The binder covered a largely nonpolar, mostly helical surface of its target, an EthD family reductase.

Target sequence: MDSFKAISCWSAPRPGEVEEFERHYWEVHVPLAAAIPGTVSLTLTRTDEGLEGAPPSYYRVAETVFESREALAAAMRTPQWAALRADAAVMHERFGVTLANGLGTPRPVELSAGG

Starting minibinder, 94 residues: GYETKDLDPNIFMVGKRVYVVAEDAKSARENLEKLIEHIKSGKVPKKDIFIIVVPTPKADEEEVRKVVEEYKEKFEKLIPGVKVSLFGDYLKNQ

Folding the sequences together gives this model.
């Protein structure tokens, strides 16, 4: 069974708006994302720093796993998805954030003990 | 957790928020009438809820807003003090 993952990357809100963005994100956006039918898991990351002293390339990342590509396609036809997308537009308007999305098949890599 | 409940193809709840998705003024009326039926039947609580209408990208937002305003009185009679809002308006007033 091949899972399928949606990855959503938000840019940082305008300076001084981080607390309001986080409140909205957790109180409005995340509950909608979690309500998407067929969601197997939802993982949220806030990147607090960039690699090797660089500024972080994005601010908030959501990874949503579905049991298949078909499950995600069905989810995209639900009213929960419509509401989530409407909220994404509101977040852009209110906080100046941009959203980049990617969909793909995660491939686990077996890790060896000390190579 | 978030408590969720699917009521109709265009009506669902997350916690205390009832979302009503609408593609136009006609669908907004139809779906709000269905929500009224759900409230009367007990499928949707008669207190401590927010009713939020979500226009799709293809919807004329202002026409949907007019329907929302039209229905506020009907919902007030069912649930005194209930807030009925267009999605964007709801978020701006939080």
């Amino acid at each position: 069974m091949d899972s399928f993952k949606a990855i959503s990357c938000w840019s940082a809100p305008r300076p001084g708006e981080v607390e309001e963005f986080e409140r909205h994100y957790w109180e409005v956006h995340v509950p909608l994302a979690a309500a998407i039918p067929g969601t197997v898991s939802l993982t949220l990351t806030r990147t607090d720093e960039g690699l090797e002293g660089a500024p972080p390339s994005y601010y908030r990342v959501a990874e949503t796993v579905f049991e298949s590509r078909e499950a995600l396609a069905a989810a995209m036809r639900t009213p929960q998805w419509a509401a989530l997308r409407a909220d994404a537009a509101v977040m852009h308007e209110r906080f100046g954030v941009t959203l980049a999305n990617g969909l793909g098949t995660p491939r686990p890599v077996e890790l060896s003990a000390g190579g | 957790g978030y408590e969720t409940k699917d009521l109709d193809p265009n009506i669902f709840m997350v916690g205390k928020r009832v979302y009503v998705v609408a593609e136009d003024a006609k669908s907004a009326r139809e779906n709000l009438e269905k929500l009224i039926e759900h409230i009367k039947s007990g499928k949707v609580p008669k207190k401590d809820i927010f009713i939020i209408v979500v226009p799709t990208p293809k919807a004329d937002e202002e026409e949907v807003r007019k329907v929302v305003e039209e229905y506020k009185e009907k919902f007030e009679k069912l649930i005194p003090g209930v807030k009925v809002s267009l999605f964007g308006d709801y978020l701006k007033n939080q």

One side of this surface ran from target His24 to Ala35, the other from Pro79 to Arg94. The binder laid its strands across both, while its third helix reached toward target Val90. All structures and outcomes here were computed predictions, not experimental measurements. Each mutant was compared with the parent sequence, meaning the best design at that point.

## Mutant 1: F12L+Y19I

With F12L+Y19I in place, the binder was predicted to fall far short of the parent sequence. On neighboring binder strands, Phe12 had bridged target Leu32, Pro79, Gln80 and Ala83, and Tyr19 had met target Leu32. No reliable pose emerged, perhaps because smaller aliphatic side chains could not fill the space left by the rings.

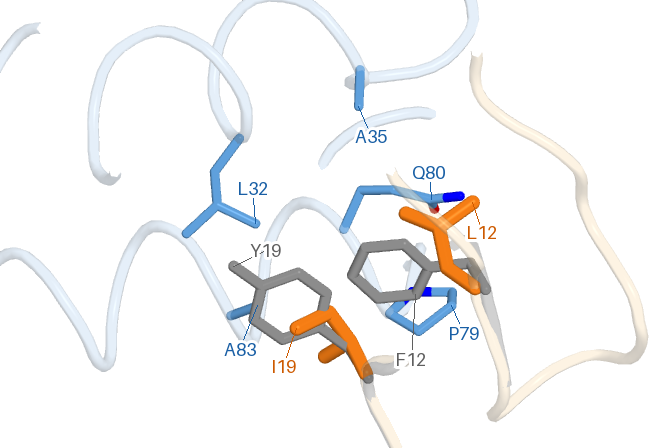
F12L+Y19I overlaid on the parent pose, with old side chains gray, new ones orange, and target Leu32, Pro79, Gln80 and Ala83 blue. These views use one predicted model apiece and draw its polar contacts as dashes; some don't hold up in repeat predictions, and the text doesn't count them.

## Mutant 2: N10G

N10G was favorable for predicted binding and was carried forward. This binder loop position only grazed target Pro79 before and after, so contacts did not explain the gain. Glycine may have eased the turn of the backbone.

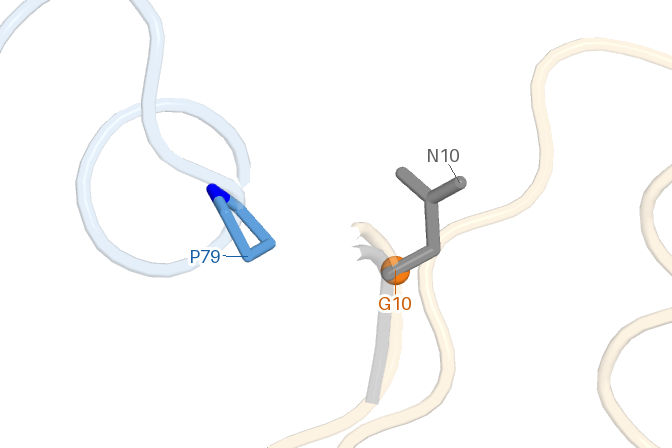
N10G beside target Pro79.

## Mutant 3: F12Y+R17Q

F12Y+R17Q, on inspection, severely impaired modelled binding and left the binder's placement uncertain. Tyrosine added a hydroxyl to a ring lying against target Leu32 and Ala83, while glutamine replaced an arginine that had hydrogen-bonded to the backbone of target Glu27. Burying the hydroxyl may have been costly.

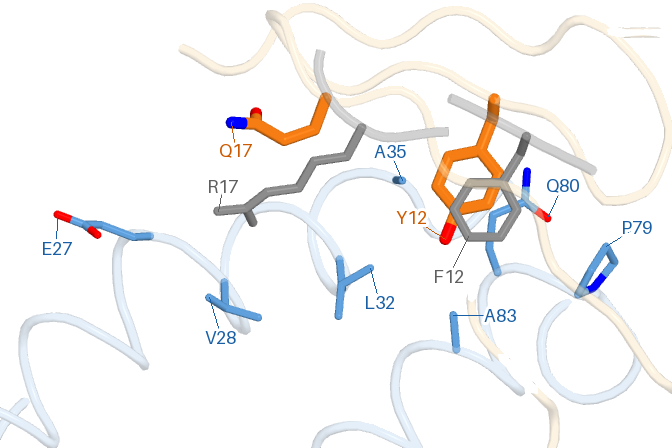
F12Y+R17Q near target Glu27, Leu32 and Ala83.

## Mutant 4: P9E+V14A

The model said P9E+V14A greatly weakened the interface. Binder Val14, on the second strand, had rested on target Pro31, which alanine scarcely reached. Binder position 9 lost its faint touch on target Pro79, and binder Phe87 lost contact with target Val28. Reduced nonpolar packing was a plausible cause.

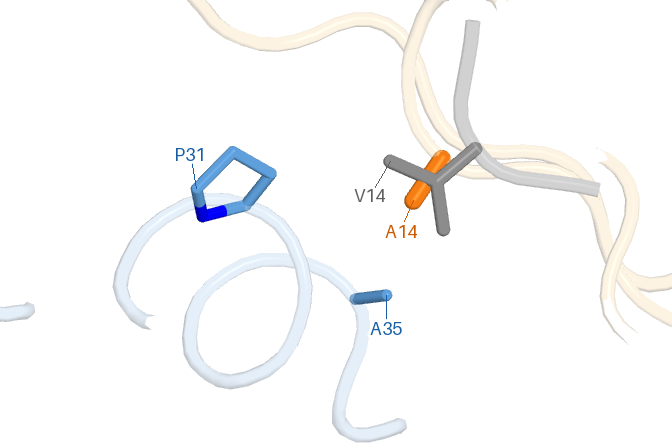
V14A beside target Pro31 and Ala35.

## Mutant 5: P9H+R17S

The bottom line on P9H+R17S was improved predicted binding, and both replacements entered the parent sequence. Neither new residue held a lasting target contact, and the hydrogen bond from the binder's third strand to target Glu27 disappeared. The contacts offered no reason for the improvement.

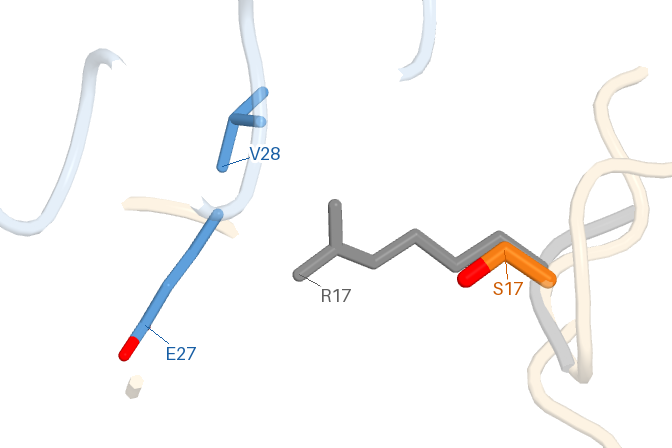
R17S near target Glu27 and Val28.

## Mutant 6: D6G+G10D

Carrying D6G+G10D, the binder greatly underperformed the parent sequence in the prediction. The hydrogen bond from binder Asp6, on the first strand, to target Gln80 was lost, while binder Asp10 merely brushed target Pro79. The missing bond, a looser strand or removal of the loop glycine could each have contributed.

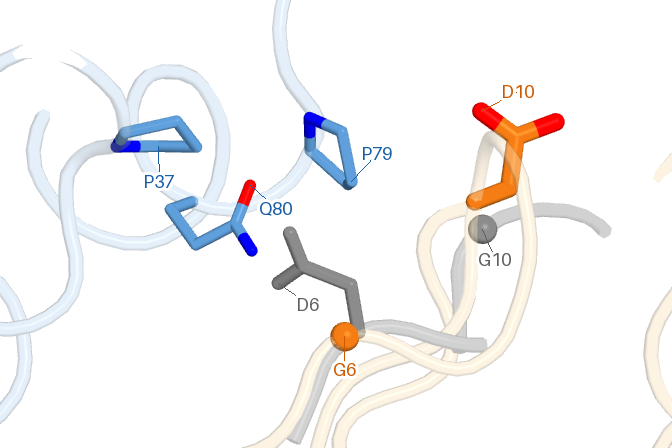
D6G+G10D near target Pro37, Pro79 and Gln80.

## Mutant 7: F87L

F87L was about neutral for computed binding and was not kept. On the binder's third helix, leucine retained target Ala86, Asp87 and Val90 but lost Val28, which binder Tyr90 picked up. Among other shifts, binder Phe12 traded target Pro79 for Ala35, and binder Leu91 left target His24 and Val90. Gains and losses apparently balanced.

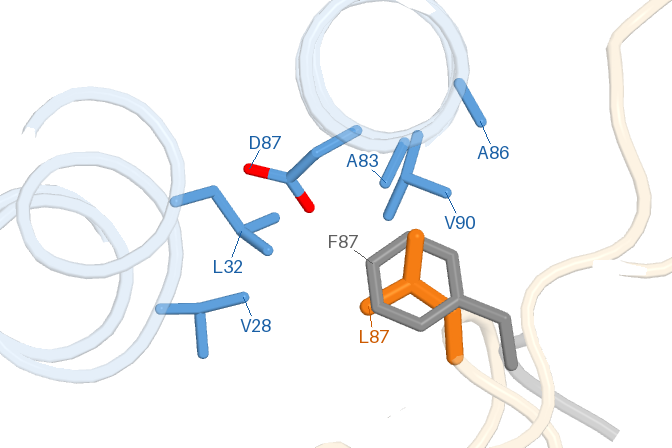
F87L among target Val28, Ala86, Asp87 and Val90.

## Mutant 8: Y2F+T56M

A look at Y2F+T56M showed sharply impaired predicted binding. Both replacements lay in binder loops. Phenylalanine kept the tyrosine's contacts with target Val30, Pro31 and Ala34, and methionine settled against target Ala82, which threonine had hardly reached. These contacts did not account for the loss.

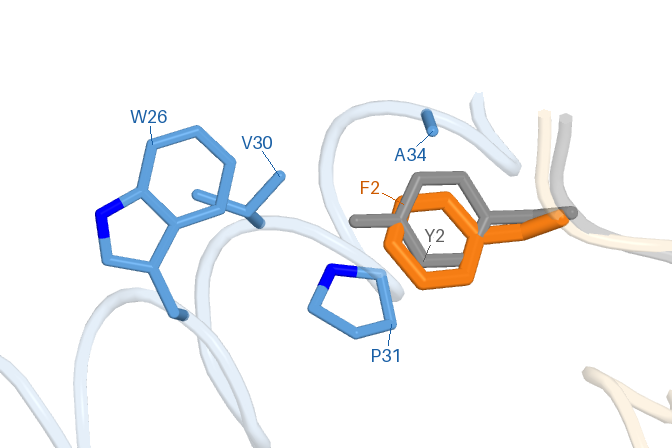
Y2F beside target Trp26, Val30, Pro31 and Ala34.

## Mutant 9: F12D+F87Y

According to the model, F12D+F87Y weakened the interface drastically, with no dependable bound arrangement. Aspartate put a charge where a ring had covered target Leu32 and Ala83, probably a poor exchange. Tyrosine also added polarity near target Val90, and the effects could not be separated.

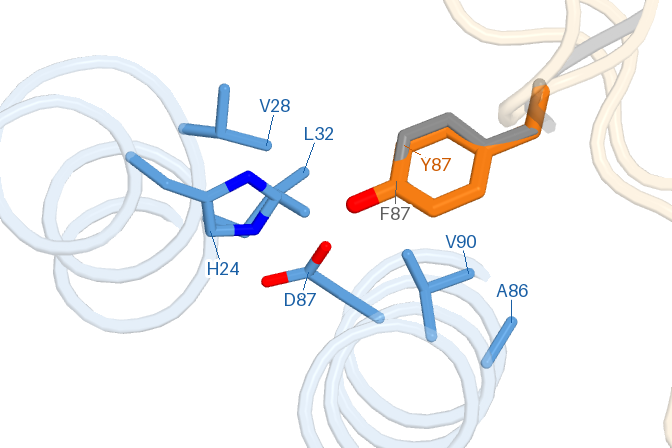
F87Y overlaid on the parent pose near target Val28, Asp87 and Val90.

## Mutant 10: F12N+L91S

For F12N+L91S, the bottom line was much poorer predicted binding. Binder Phe12 had spanned both sides of the site, and binder Leu91, on the third helix, had covered target His24, Val28 and Val90. Smaller polar residues likely removed packing in both places, though no trustworthy pose was available to confirm it.

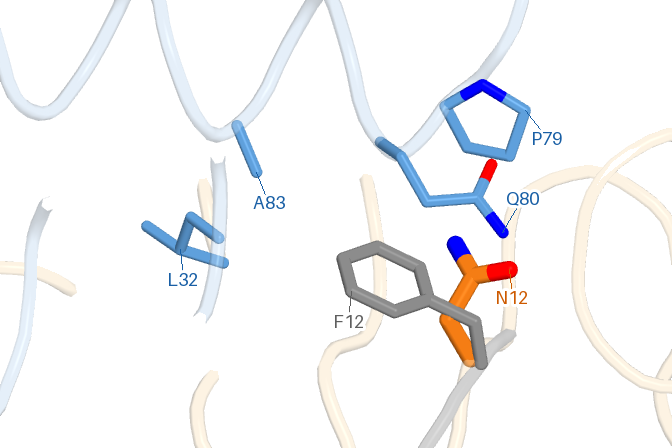
F12N overlaid on the parent pose near target Leu32, Pro79, Gln80 and Ala83.

## Mutant 11: V54L+F87H

With V54L+F87H in place, the binder was predicted to underperform the parent sequence. Binder Leu54, on the fourth strand, reached target Ala86 as well as Ala83. Binder His87 hydrogen-bonded to target Asp87 but gave up Val28, Ala86 and Val90, and binder Leu91 also lost both valines. The new contacts seemingly did not repay the lost nonpolar packing.

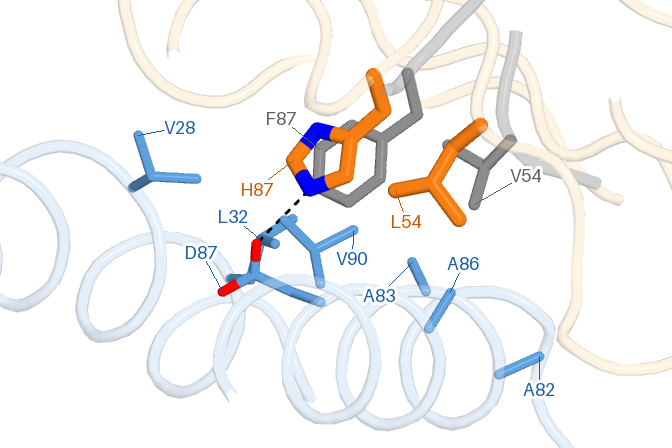
V54L+F87H near target Ala83, Ala86, Asp87 and Val90.

## Mutant 12: D6S+V14I

D6S+V14I was strongly unfavorable for modelled binding. Serine preserved the hydrogen bond to target Gln80, and isoleucine extended from target Pro31 to Leu32 and Ala35. However, binder Tyr2 lost target Val30 and binder Phe87 lost target Ala86, suggesting that the extra bulk may have shifted the binder.

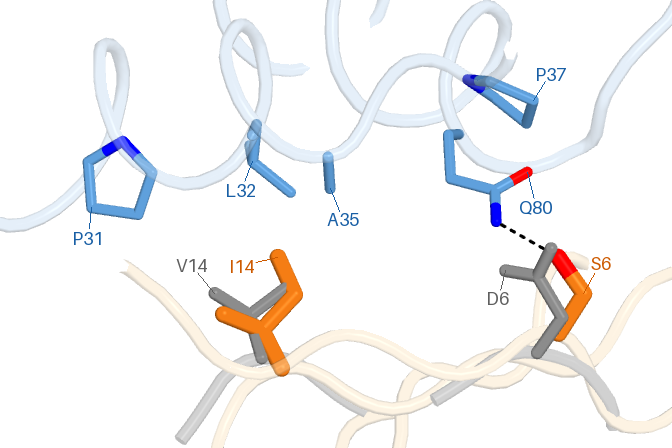
D6S+V14I near target Pro31, Leu32, Ala35 and Gln80.

## Mutant 13: V14T+F87K

V14T+F87K, when examined, badly impaired computed binding, and no convincing complex formed. Threonine brought a hydroxyl to the position facing target Pro31, and lysine brought a charge to the one facing target Val28 and Val90. Both probably suited those nonpolar surfaces poorly, despite nearby target Asp87.

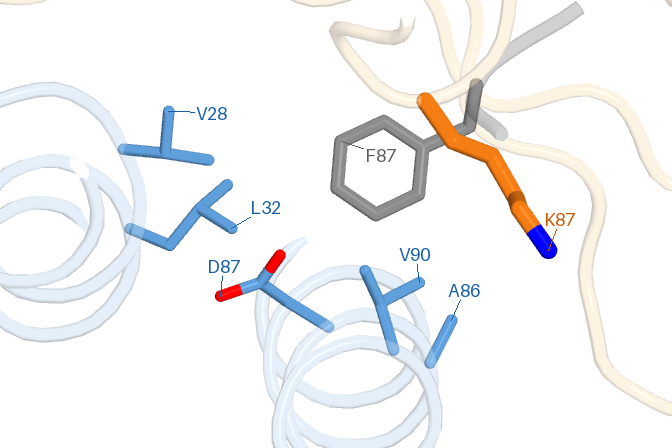
F87K near target Val28, Asp87 and Val90.

## Mutant 14: F12N

The model indicated that F12N greatly weakened the interface. This replacement alone left the binder without a well-defined pose, supporting the inference that its Phe12 ring anchored the sheet between target Leu32 and the helix bearing Pro79, Gln80 and Ala83.

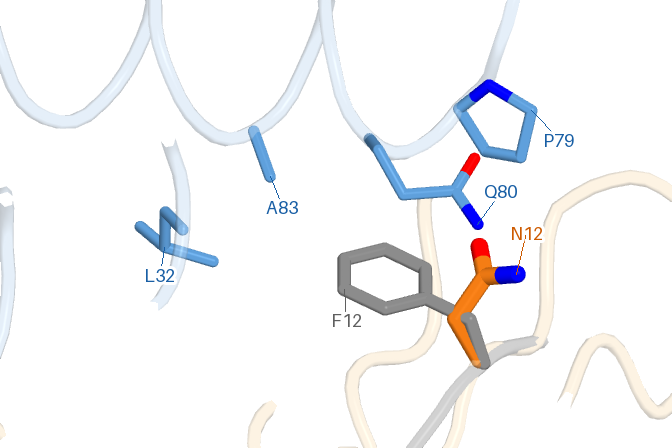
F12N superimposed on the parent pose beside target Leu32, Pro79, Gln80 and Ala83.

## Mutant 15: S17R+Q94I

The net result of S17R+Q94I was improved predicted binding, and both replacements were kept. Binder Arg17 regained its hydrogen bond to the backbone of target Glu27, while the binder's terminal Ile94, like the glutamine, only skimmed target Val28. The bond may have helped, but an earlier mutant had improved while losing it, so the credit remained open.

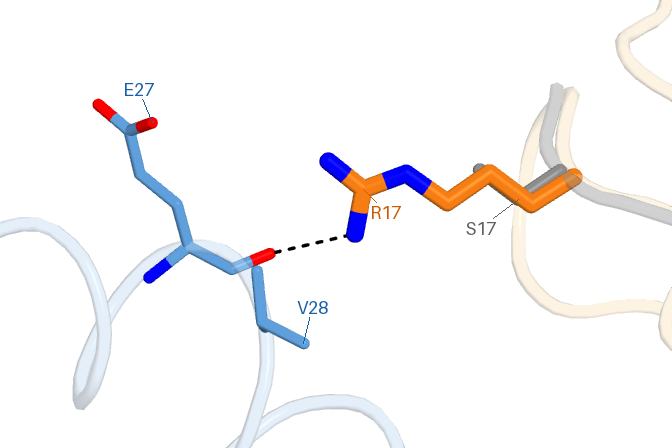
S17R beside target Glu27 and Val28.

## Mutant 16: G10Y+V14K

With G10Y+V14K, the binder was predicted to trail the parent sequence by a wide margin and could not be placed reliably. Tyrosine replaced the flexible loop glycine near target Pro79, and lysine put a long, charged chain where valine had met target Pro31. Either could have disturbed the fit.

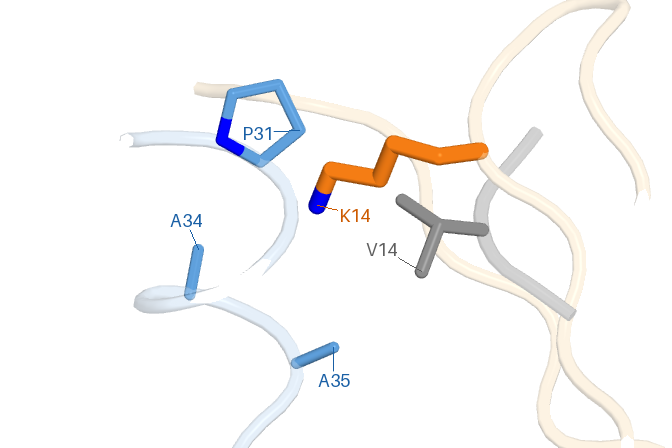
V14K near target Pro31, Ala34 and Ala35.

## Mutant 17: V14T+K92W

V14T+K92W was highly unfavorable for predicted binding. Threonine still lay against target Pro31, and tryptophan, on the binder's third helix, reached target Glu93, whereas lysine had held no stable contact. No lost contact explained the decline, although burying threonine's hydroxyl might have carried a cost.

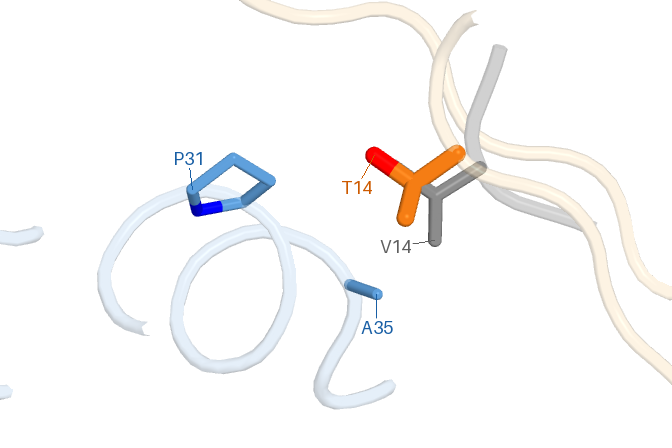
V14T beside target Pro31 and Ala35.

## Mutant 18: F12Y+F87Y

A look at F12Y+F87Y showed heavily impaired modelled binding. Binder Tyr12 kept target Pro79 and Gln80 but lost Leu32 and Ala83, and binder Val14 left target Pro31. Binder Tyr87 hydrogen-bonded to target Asp87 and ceded target Ala86 to binder Pro57. The added hydroxyls may have pushed the sheet off its nonpolar seat.

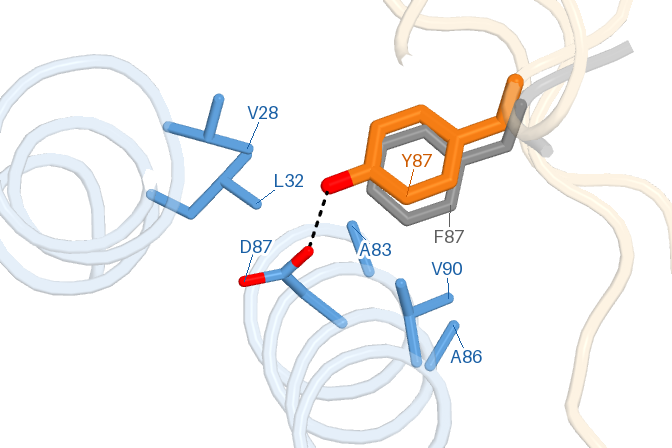
F87Y among target Val28, Ala86, Asp87 and Val90.

## Final design

The best design was mutant 15, which differed from the start by P9H+N10G+Q94I. It was predicted to bind far better than the starting design, with a confidently modelled interface.

Final sequence: GYETKDLDHGIFMVGKRVYVVAEDAKSARENLEKLIEHIKSGKVPKKDIFIIVVPTPKADEEEVRKVVEEYKEKFEKLIPGVKVSLFGDYLKNI

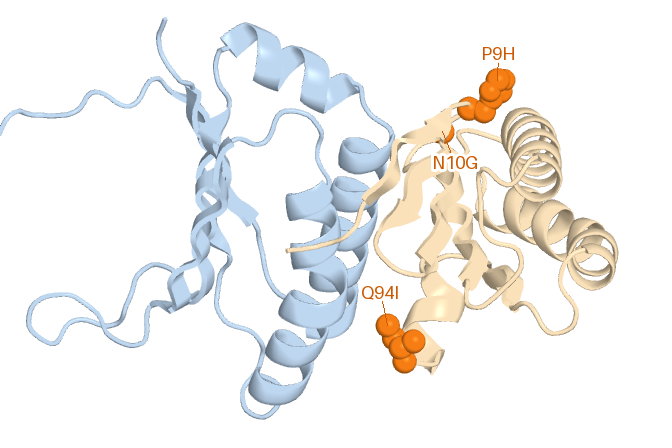
The final complex, with the target pale blue, the binder pale orange and side chains that differ from the start as orange spheres.

## What the predictions favored

The predictions favored preserving the binder's nonpolar center and adjusting its edges, where Gly10 was the only gain isolated. Binder Phe12 bridged target Leu32 and Ala83, and binder Val14 offered a compact nonpolar fit to target Pro31. Every mutant altering either fared far worse, although only F12N was tested alone. Binder position 87 accepted phenylalanine or leucine, suggesting a need for a sizeable hydrophobic side chain against target Ala86 and Val90.

Binder Tyr2, Thr4, Tyr19, Val21, Val54 and Leu91 completed the packing, and binder Arg17 bonded to the target backbone, but their individual requirements were not established. On this mostly paired evidence, the predictions favored keeping the binder's loop glycine, avoiding polar or charged groups at its positions 12, 14 and 87, leaving the size of positions 12 and 14 alone, and not trading nonpolar packing for a hydrogen bond to target Asp87.